The target was the nucleotidyltransferase AbiEii toxin of a type IV toxin-antitoxin system from Actinomycetes.

Target sequence: MTRPSDEELLATADDLQRTGLEVLRALRLEDVLEAGPVRVMGSVVSGLMTWRDLDVAVCPGPHTTPRDVLAMIERVLRMPGVHAFDYRDERGDRSPAERRDERFHVPFDVVRDGATWRIDLSVFLLDPHEHVVAFHERLRDRLSPAERVAILRIKNEWWERADYPGGFAIYTAVLDSGVRTLTEFDDWLAARVS

Starting minibinder sequence: SFEDELIAHFAANGLTVEPDVDDTGPDKGDPDVAVFKIPFSMLARVFSATGKIPMKSAFFYLLPSGDWRVRIRRHYDGDWR

Here is the predicted structure of the unmutated complex.
């Protein structure tokens, strides 16, 4: 078992970001979805990628229905290489109040050049909150090299685990609590459970 | 069972769906999960009827046969990926 070096983590993240942006451009999702401008979000913006997961959003408006989302998915299925999708209606009381974003959540998998990319599409009824969309841009601009490496190392260890606490937990641990190592992150998580 | 509830729900929408007995997914036997195999010709109707079920997630994926598998979880309990 060989964990990647810091240099390998950075190189992988840079390659994923470059390639991920090329994939998003090639897919022409604004044309495919016909749901207005597509906004790119998440780790592809912040340079914190450890796997092929691209977060995107559209906001077609407050009158968007499940039928509208079905039409978007039918158009997605016309793209070559799409072999899986997930549909979640997260509007209103379908989601806990603390997680309520008034959206449909439609991740789908597409194969390009022999690699599977997950396109994590959010279909918002209301324009996304500024802090959700702009957070990743501010994270990109704020991160020190040491913080970036720490986040990448922890994400790389955790992202496939069933108990993965999510990227925001890792960002909080590194940025707010000074966590730098896998052991420090384990300790940080344990302290929060109590 | 949740599977029986879903079969009844689809039947009420004019759809006869088949449980996917060949599924070997990691959540096999979970009482809150049901798995069906769907011919492509039924995919749009099954998807639409699935959208009427509250408080769930549904994952659809293409099988080598050309059929689609749908995995429906009764409660969405966060990010397990």
């Amino acid at each position: 078992m060989t964990r990647p070096s810091d240099e390998e983590l950075l190189a992988t993240a840079d390659d994923l970001q470059r390639t991920g942006l090329e994939v998003l451009r090639a897919l022409r999702l604004e044309d495919v979805l016909e749901a207005g401008p597509v906004r790119v979000m998440g780790s592809v913006v912040s340079g914190l990628m450890t796997w092929r997961d691209l977060d995107v959003a559209v906001c077609p408006g407050p009158h968007t229905t499940p039928r509208d989302v079905l039409a978007m998915i039918e158009r997605v299925l016309r793209m070559p290489g799409v072999h899986a999708f997930d549909y979640r209606d997260e509007r209103g009381d379908r989601s806990p109040a603390e997680r309520r974003d008034e959206r449909f959540h439609v991740p789908f998998d597409v194969v390009r050049d022999g690699a599977t990319w997950r396109i994590d599409l959010s279909v918002f009824l209301l324009d996304p909150h500024e802090h959700v969309v702009a957070f990743h841009e501010r994270l990109r601009d704020r991160l020190s090299p040491a913080e970036r490496v720490a986040i990448l190392r922890i994400k790389n260890e955790w992202w496939e685990r069933a108990d993965y606490p999510g990227g925001f937990a890792i960002y909080t641990a590194v940025l707010d609590s000074g966590v730098r190592t896998l052991t420090e992150f384990d300790d940080w998580l344990a302290a929060r459970v109590s | 069972s949740f599977e029986d509830e879903l079969i009844a729900h689809f039947a009420a929408n004019g759809l006869t769906v088949e449980p996917d007995v060949d599924d070997t997914g990691p959540d096999k036997g979970d009482p809150d999960v049901a798995v069906f195999k769907i011919p492509f010709s039924m995919l749009a109707r099954v998807f639409s009827a699935t959208g009427k079920i509250p408080m769930k997630s549904a994952f659809f994926y293409l099988l080598p046969s050309g059929d689609w598998r749908v995995r429906i979880r009764r409660h969405y309990d966060g990010d397990w990926r």

All structures here were computed, and every effect on binding is a prediction, not a measurement.

The first variant combined p.Gly51Ala and p.Ser57Trp, and by the model's reckoning it was a far stronger binder than the start. In the binder's second helix, Gly51 had only grazed target Tyr87, whereas Ala51 rested against target Pro66. On the binder's second strand, Trp57 met target Arg88 as serine had, but offered a broad ring of the kind that suits arginine's flat, charged tip. This comparison could not divide the credit. Both swaps were carried into the template, the best design so far and the basis for each new variant.

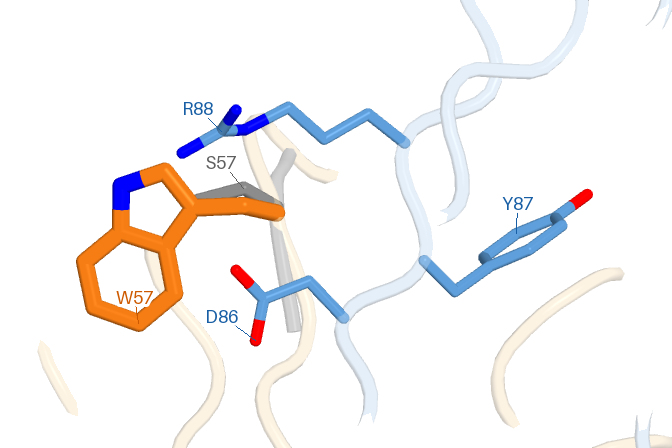
The p.Ser57Trp swap is shown with the old side chain in gray, the new one in orange, and target Asp86, Tyr87 and Arg88 in blue. These views use one predicted model apiece and draw its polar contacts as dashes; the description keeps to bonds found in a majority of the models.

The reversal p.Trp57Ser gave a worse predicted binder than the template. Where tryptophan had lain against target Arg88, serine only brushed that residue and neighboring Tyr87. Because the binder kept Ala51, this isolated a contribution from Trp57, probably through its larger surface. Tryptophan stayed.

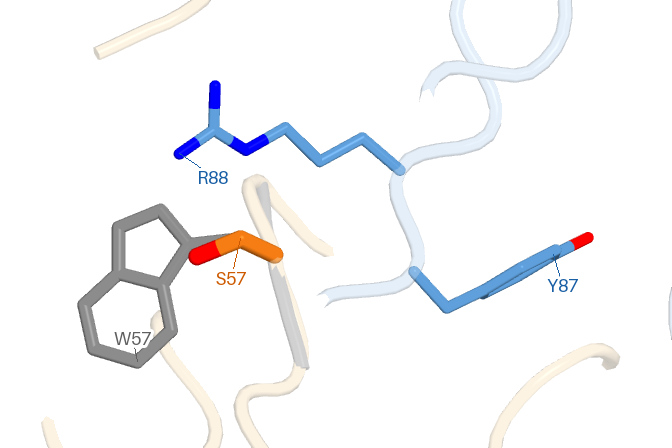
The p.Trp57Ser swap is shown beside target Tyr87 and Arg88.

As for p.Phe60Leu, the binder ended up binding far worse in the model. Either residue at this second-strand position made a backbone hydrogen bond with target Phe85 and nestled against it. The binder even gained contacts, from Trp68 to target Ala84 and from Trp80 to target Arg94, so the contacts did not explain the drop. An aromatic ring may have fitted target Phe85 better than a branched chain, and Phe60 was kept.

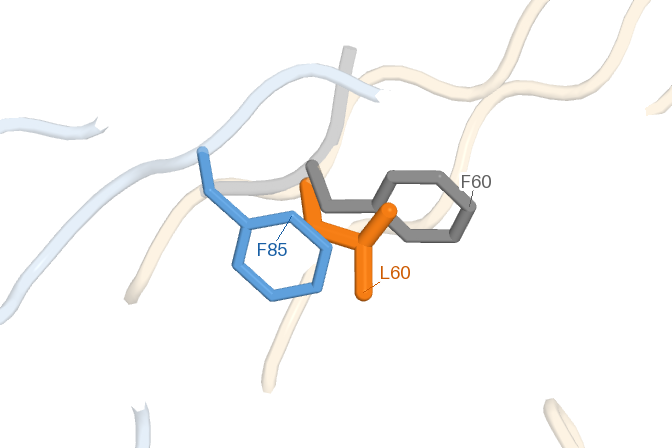
The p.Phe60Leu swap is shown with target Phe85.

With p.Tyr61Val applied, predicted binding was roughly maintained. Tyrosine and valine both touched target Ala84 from the binder's second strand, suggesting that this small partner had little use for a ring or hydroxyl. The template retained Tyr61.

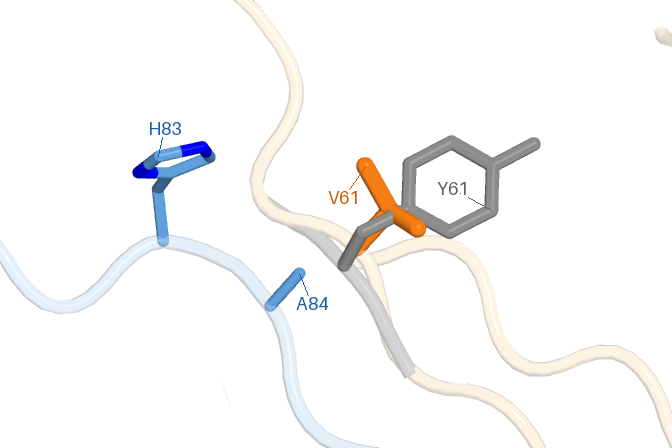
The p.Tyr61Val swap appears next to target His83 and Ala84.

Modelling of p.Phe59Arg against the target placed it above the template. On the binder's second strand, Phe59 had leaned on target Asp86 without answering its negative charge. Arginine preserved the contact and added a salt bridge, which apparently outweighed the nearby positive charge of target Arg88. Arg59 joined the template.

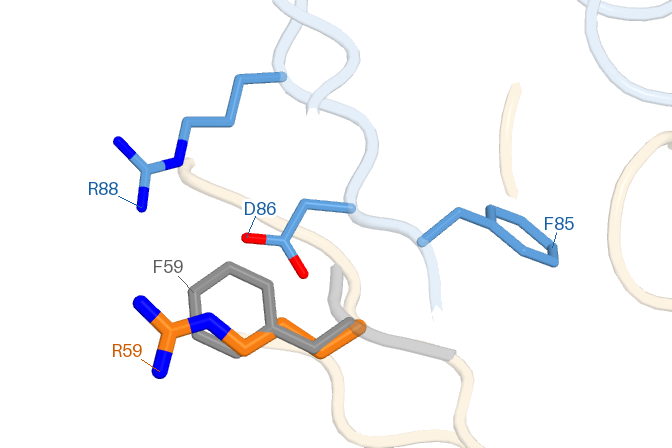
The p.Phe59Arg swap is shown among target Phe85, Asp86 and Arg88.

With that template as the baseline, p.Phe47Ile lowered the computed affinity. From the binder's second helix, Phe47 had spanned the target's helical Leu70 and Ile73 and its strand residues Phe85 and Tyr87. Isoleucine reached only Leu70 and Phe85, probably being too small to fill this hydrophobic patch. The binder also moved, parting its Leu43 from target Phe85 and its Met55 from target Tyr87. A new salt bridge between binder Asp79 and target Arg88 did not compensate, and the swap was dropped.

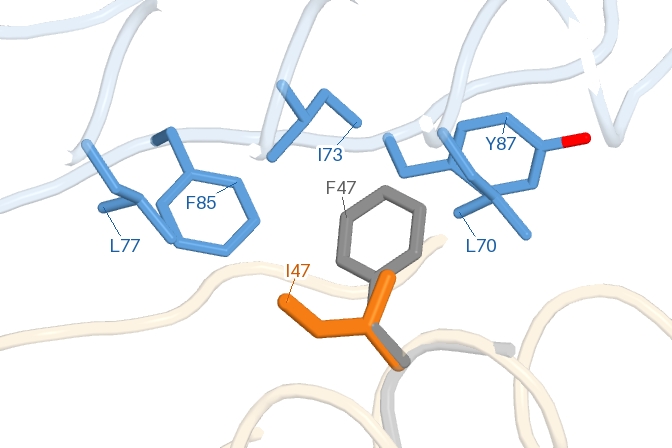
The p.Phe47Ile swap is shown with target Leu70, Ile73, Leu77, Phe85 and Tyr87.

The variant pairing p.Ala51Ile with p.Leu62Tyr was, by the model's estimate, a weaker binder than the template. Binder Ala51, which in this template lay against target Tyr87, gave way to an isoleucine that also reached Pro66 and Leu70. On the second strand, Tyr62 kept leucine's backbone hydrogen bond and contact with target His83. Elsewhere, binder Trp68 lost target Leu77, and binder Arg59 approached the similarly charged target Arg118. Extra bulk may have disturbed the fit, but neither swap could be blamed alone, and neither was kept.

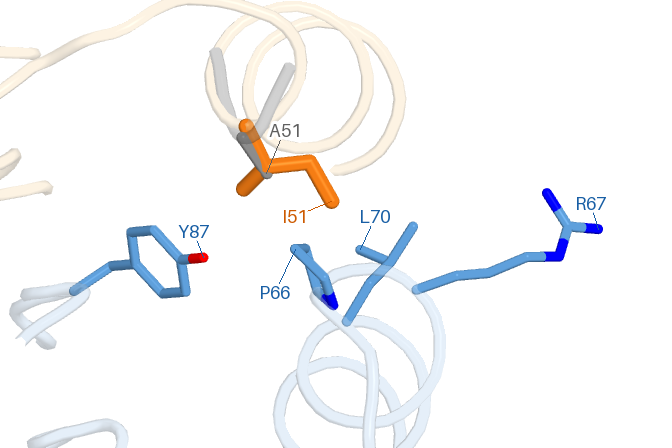
The p.Ala51Ile swap appears beside target Pro66, Arg67, Leu70 and Tyr87.

Against this target, the variant carrying p.Phe60Met and p.Trp68Tyr was predicted to be a far worse binder than the template. Met60 preserved the backbone bond and contact with target Phe85. On the binder's third strand, however, Trp68 had covered target Leu77, His83 and Phe85, and the smaller tyrosine reached only Leu77. Binder Leu43 and Ala51 also lost touch with target Phe85 and Tyr87, respectively, although binder Arg59 was no longer close to target Arg88. Reduced aromatic surface was a plausible cause, with each swap's share unknown. Both were discarded.

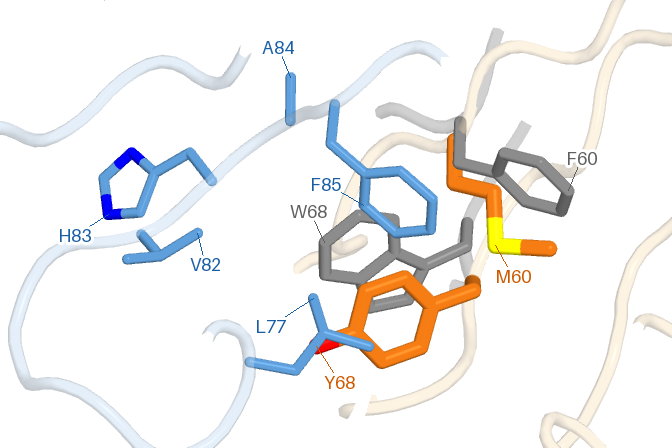
The p.Trp68Tyr and p.Phe60Met swaps are shown with target Leu77, Val82, His83, Ala84 and Phe85.

When p.Phe60Leu was tried on the template containing Arg59, the binder again came out far worse in predicted binding. Leucine retained the backbone bond and contact with target Phe85, but binder Leu43 lost that same partner and binder Ala51 lost target Tyr87. A large penalty in both backgrounds strengthened the inference that the ring's shape mattered, and Phe60 remained.

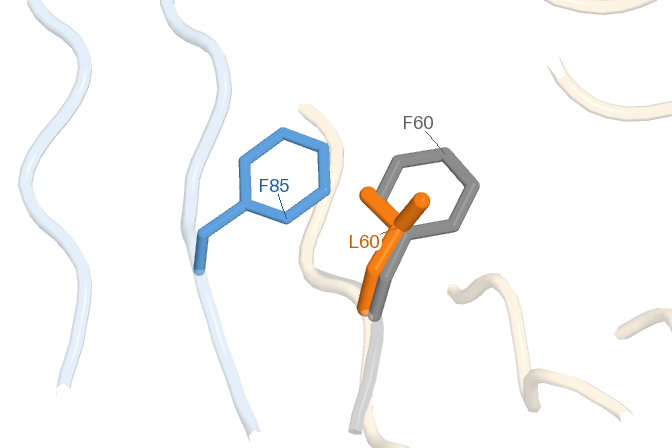
The p.Phe60Leu swap appears opposite target Phe85.

With p.Ser48Tyr in place, binding was expected to stay about the same. Serine, in the binder's second helix, had scarcely reached target Leu70, while tyrosine lay against both Arg67 and Leu70 of the target. The added contact brought no clear benefit, so the template was unchanged.

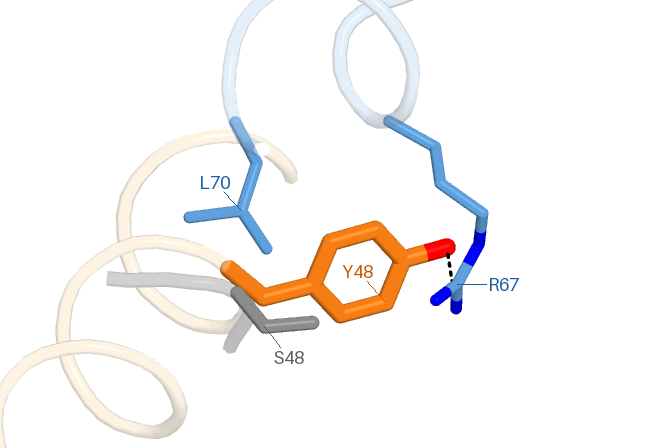
The p.Ser48Tyr swap is shown beside target Arg67 and Leu70.

The prediction for p.Phe47Tyr put it far below the template. The binder's ring still met target Leu70, Ile73 and Phe85, but traded Tyr87 for Leu77, and binder Arg59 drew near the positive target Arg118. Tyrosine adds only a hydroxyl, so the likely cost was placing a polar group in oily surroundings. Phe47 was retained.

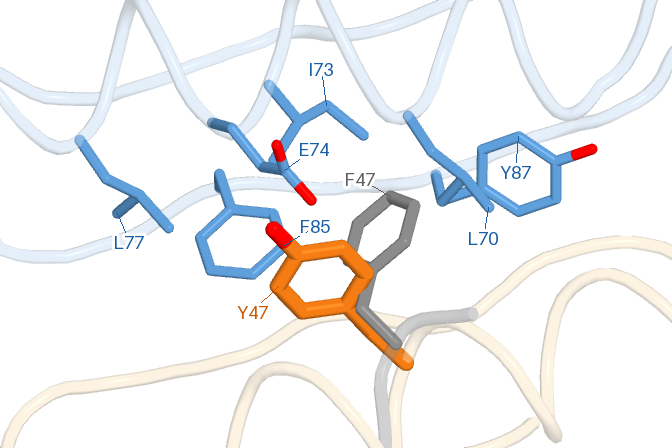
The p.Phe47Tyr swap is shown among target Leu70, Ile73, Glu74, Leu77, Phe85 and Tyr87.

Relative to the template, p.Ser48Leu raised the predicted affinity. Leucine replaced serine's glancing touch on target Leu70 with fuller contact against target Arg67 and Leu70. The binder also resettled, bringing its Trp57 against target Asp86 and its loop residue Tyr76 against target Pro96, while its Arg59 left the vicinity of target Arg88. Tyrosine at position 48 had reached the same partners without a gain, so leucine's shape or the accompanying movement may have made the difference. Leu48 was carried forward.

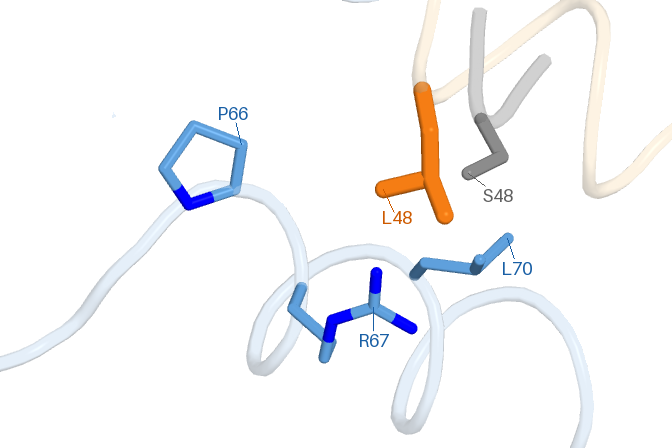
The p.Ser48Leu swap appears with target Pro66, Arg67 and Leu70.

As for p.Phe60Arg, modelled binding ended up weaker than the new template's. Arginine kept the backbone bond and contact with target Phe85, but the binder changed position, and its Ala51, Trp57 and Tyr76 no longer rested against target Tyr87, Asp86 and Pro96, respectively. A flexible, charged chain was probably a poor substitute for the phenyl ring, and the swap was rejected.

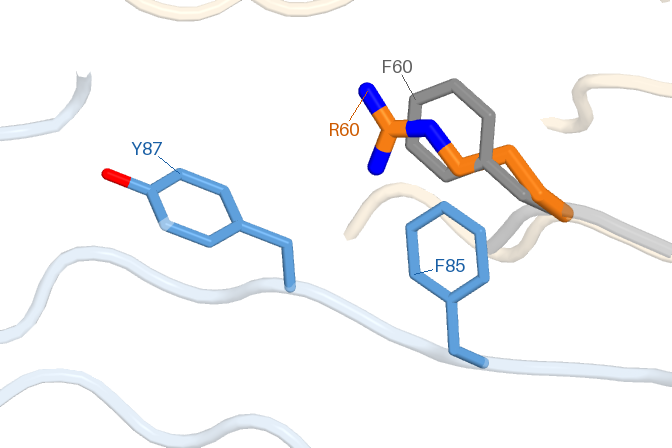
The p.Phe60Arg swap is shown next to target Phe85 and Tyr87.

By the model's reckoning, the p.Trp57Tyr variant was about as good a binder as the template. Tyrosine covered target Asp86 and Arg88 as tryptophan had, though without its hydrogen bond to Asp86. Taken with the serine result, this suggested that an aromatic face mattered more than that bond. The template kept Trp57.

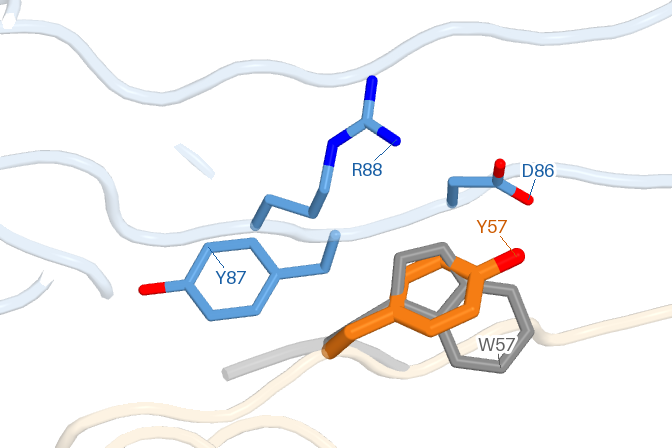
The p.Trp57Tyr swap is shown beside target Asp86, Tyr87 and Arg88.

The variant combining p.Leu62Ile and p.Arg81Lys was computed to bind the target about as well as the template. Ile62 preserved the backbone hydrogen bond and contact with target His83, although binder Trp68 lost touch with that histidine. At the binder's tail, Arg81 had sat near the positive target Arg118, whereas lysine merely skimmed target Tyr164. The swaps may have been individually neutral or may have offset each other, and neither was adopted.

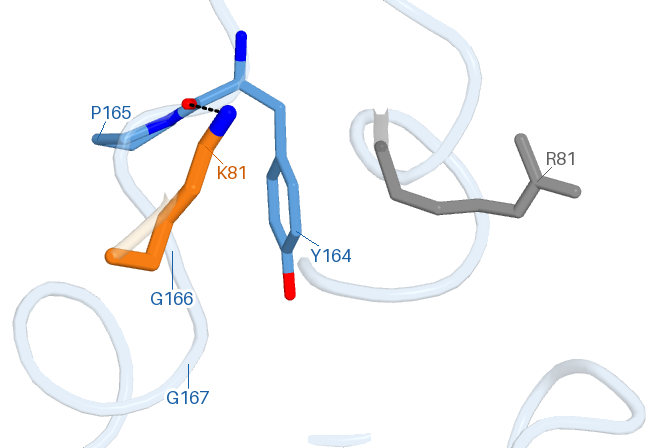
The p.Arg81Lys swap is shown near target Tyr164, Pro165, Gly166 and Gly167, with the old binder superimposed on the new pose.

The best design overall carried p.Ser48Leu, p.Gly51Ala, p.Ser57Trp and p.Phe59Arg. It was predicted to bind far better than the start, and its interface was modelled with confidence.

Final sequence: SFEDELIAHFAANGLTVEPDVDDTGPDKGDPDVAVFKIPFSMLARVFLATAKIPMKWARFYLLPSGDWRVRIRRHYDGDWR

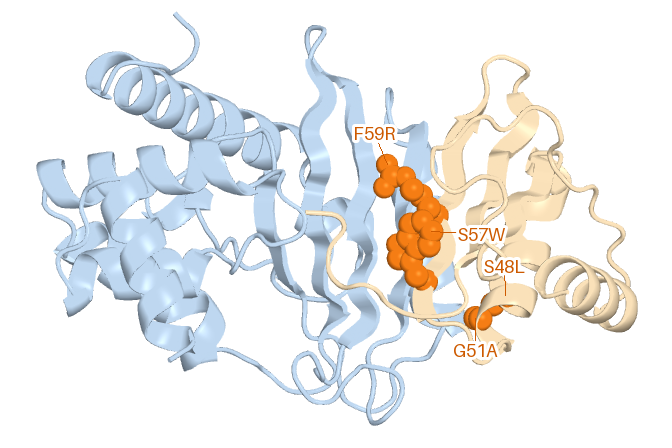
The whole final complex is shown with the target in pale blue, the binder in pale orange, and side chains that differ from the start as orange spheres.

The predictions favored a binder that paired its second strand with a target strand, through backbone hydrogen bonds from binder Ala58, Phe60 and Leu62 to target Tyr87, Phe85 and His83. Beside this pairing, binder Phe47, Phe60 and Trp68 covered the hydrophobic patch around target Phe85. Phenylalanine was preferred at both 47 and 60, while the case for Trp68 rested on its contacts and a combined swap.

Around that core, the models favored leucine at binder position 48 against target Arg67 and Leu70, tryptophan or tyrosine at 57 over target Arg88, and arginine at 59, which in the final design formed salt bridges with target Asp86 and Asp109. Alanine appeared to suit binder position 51, though it was never swapped alone, and position 61 tolerated a smaller side chain. The predictions argued against isoleucine or tyrosine at 47, leucine or arginine at 60, and serine at 57, as well as the combinations of Ile51 with Tyr62 and Met60 with Tyr68.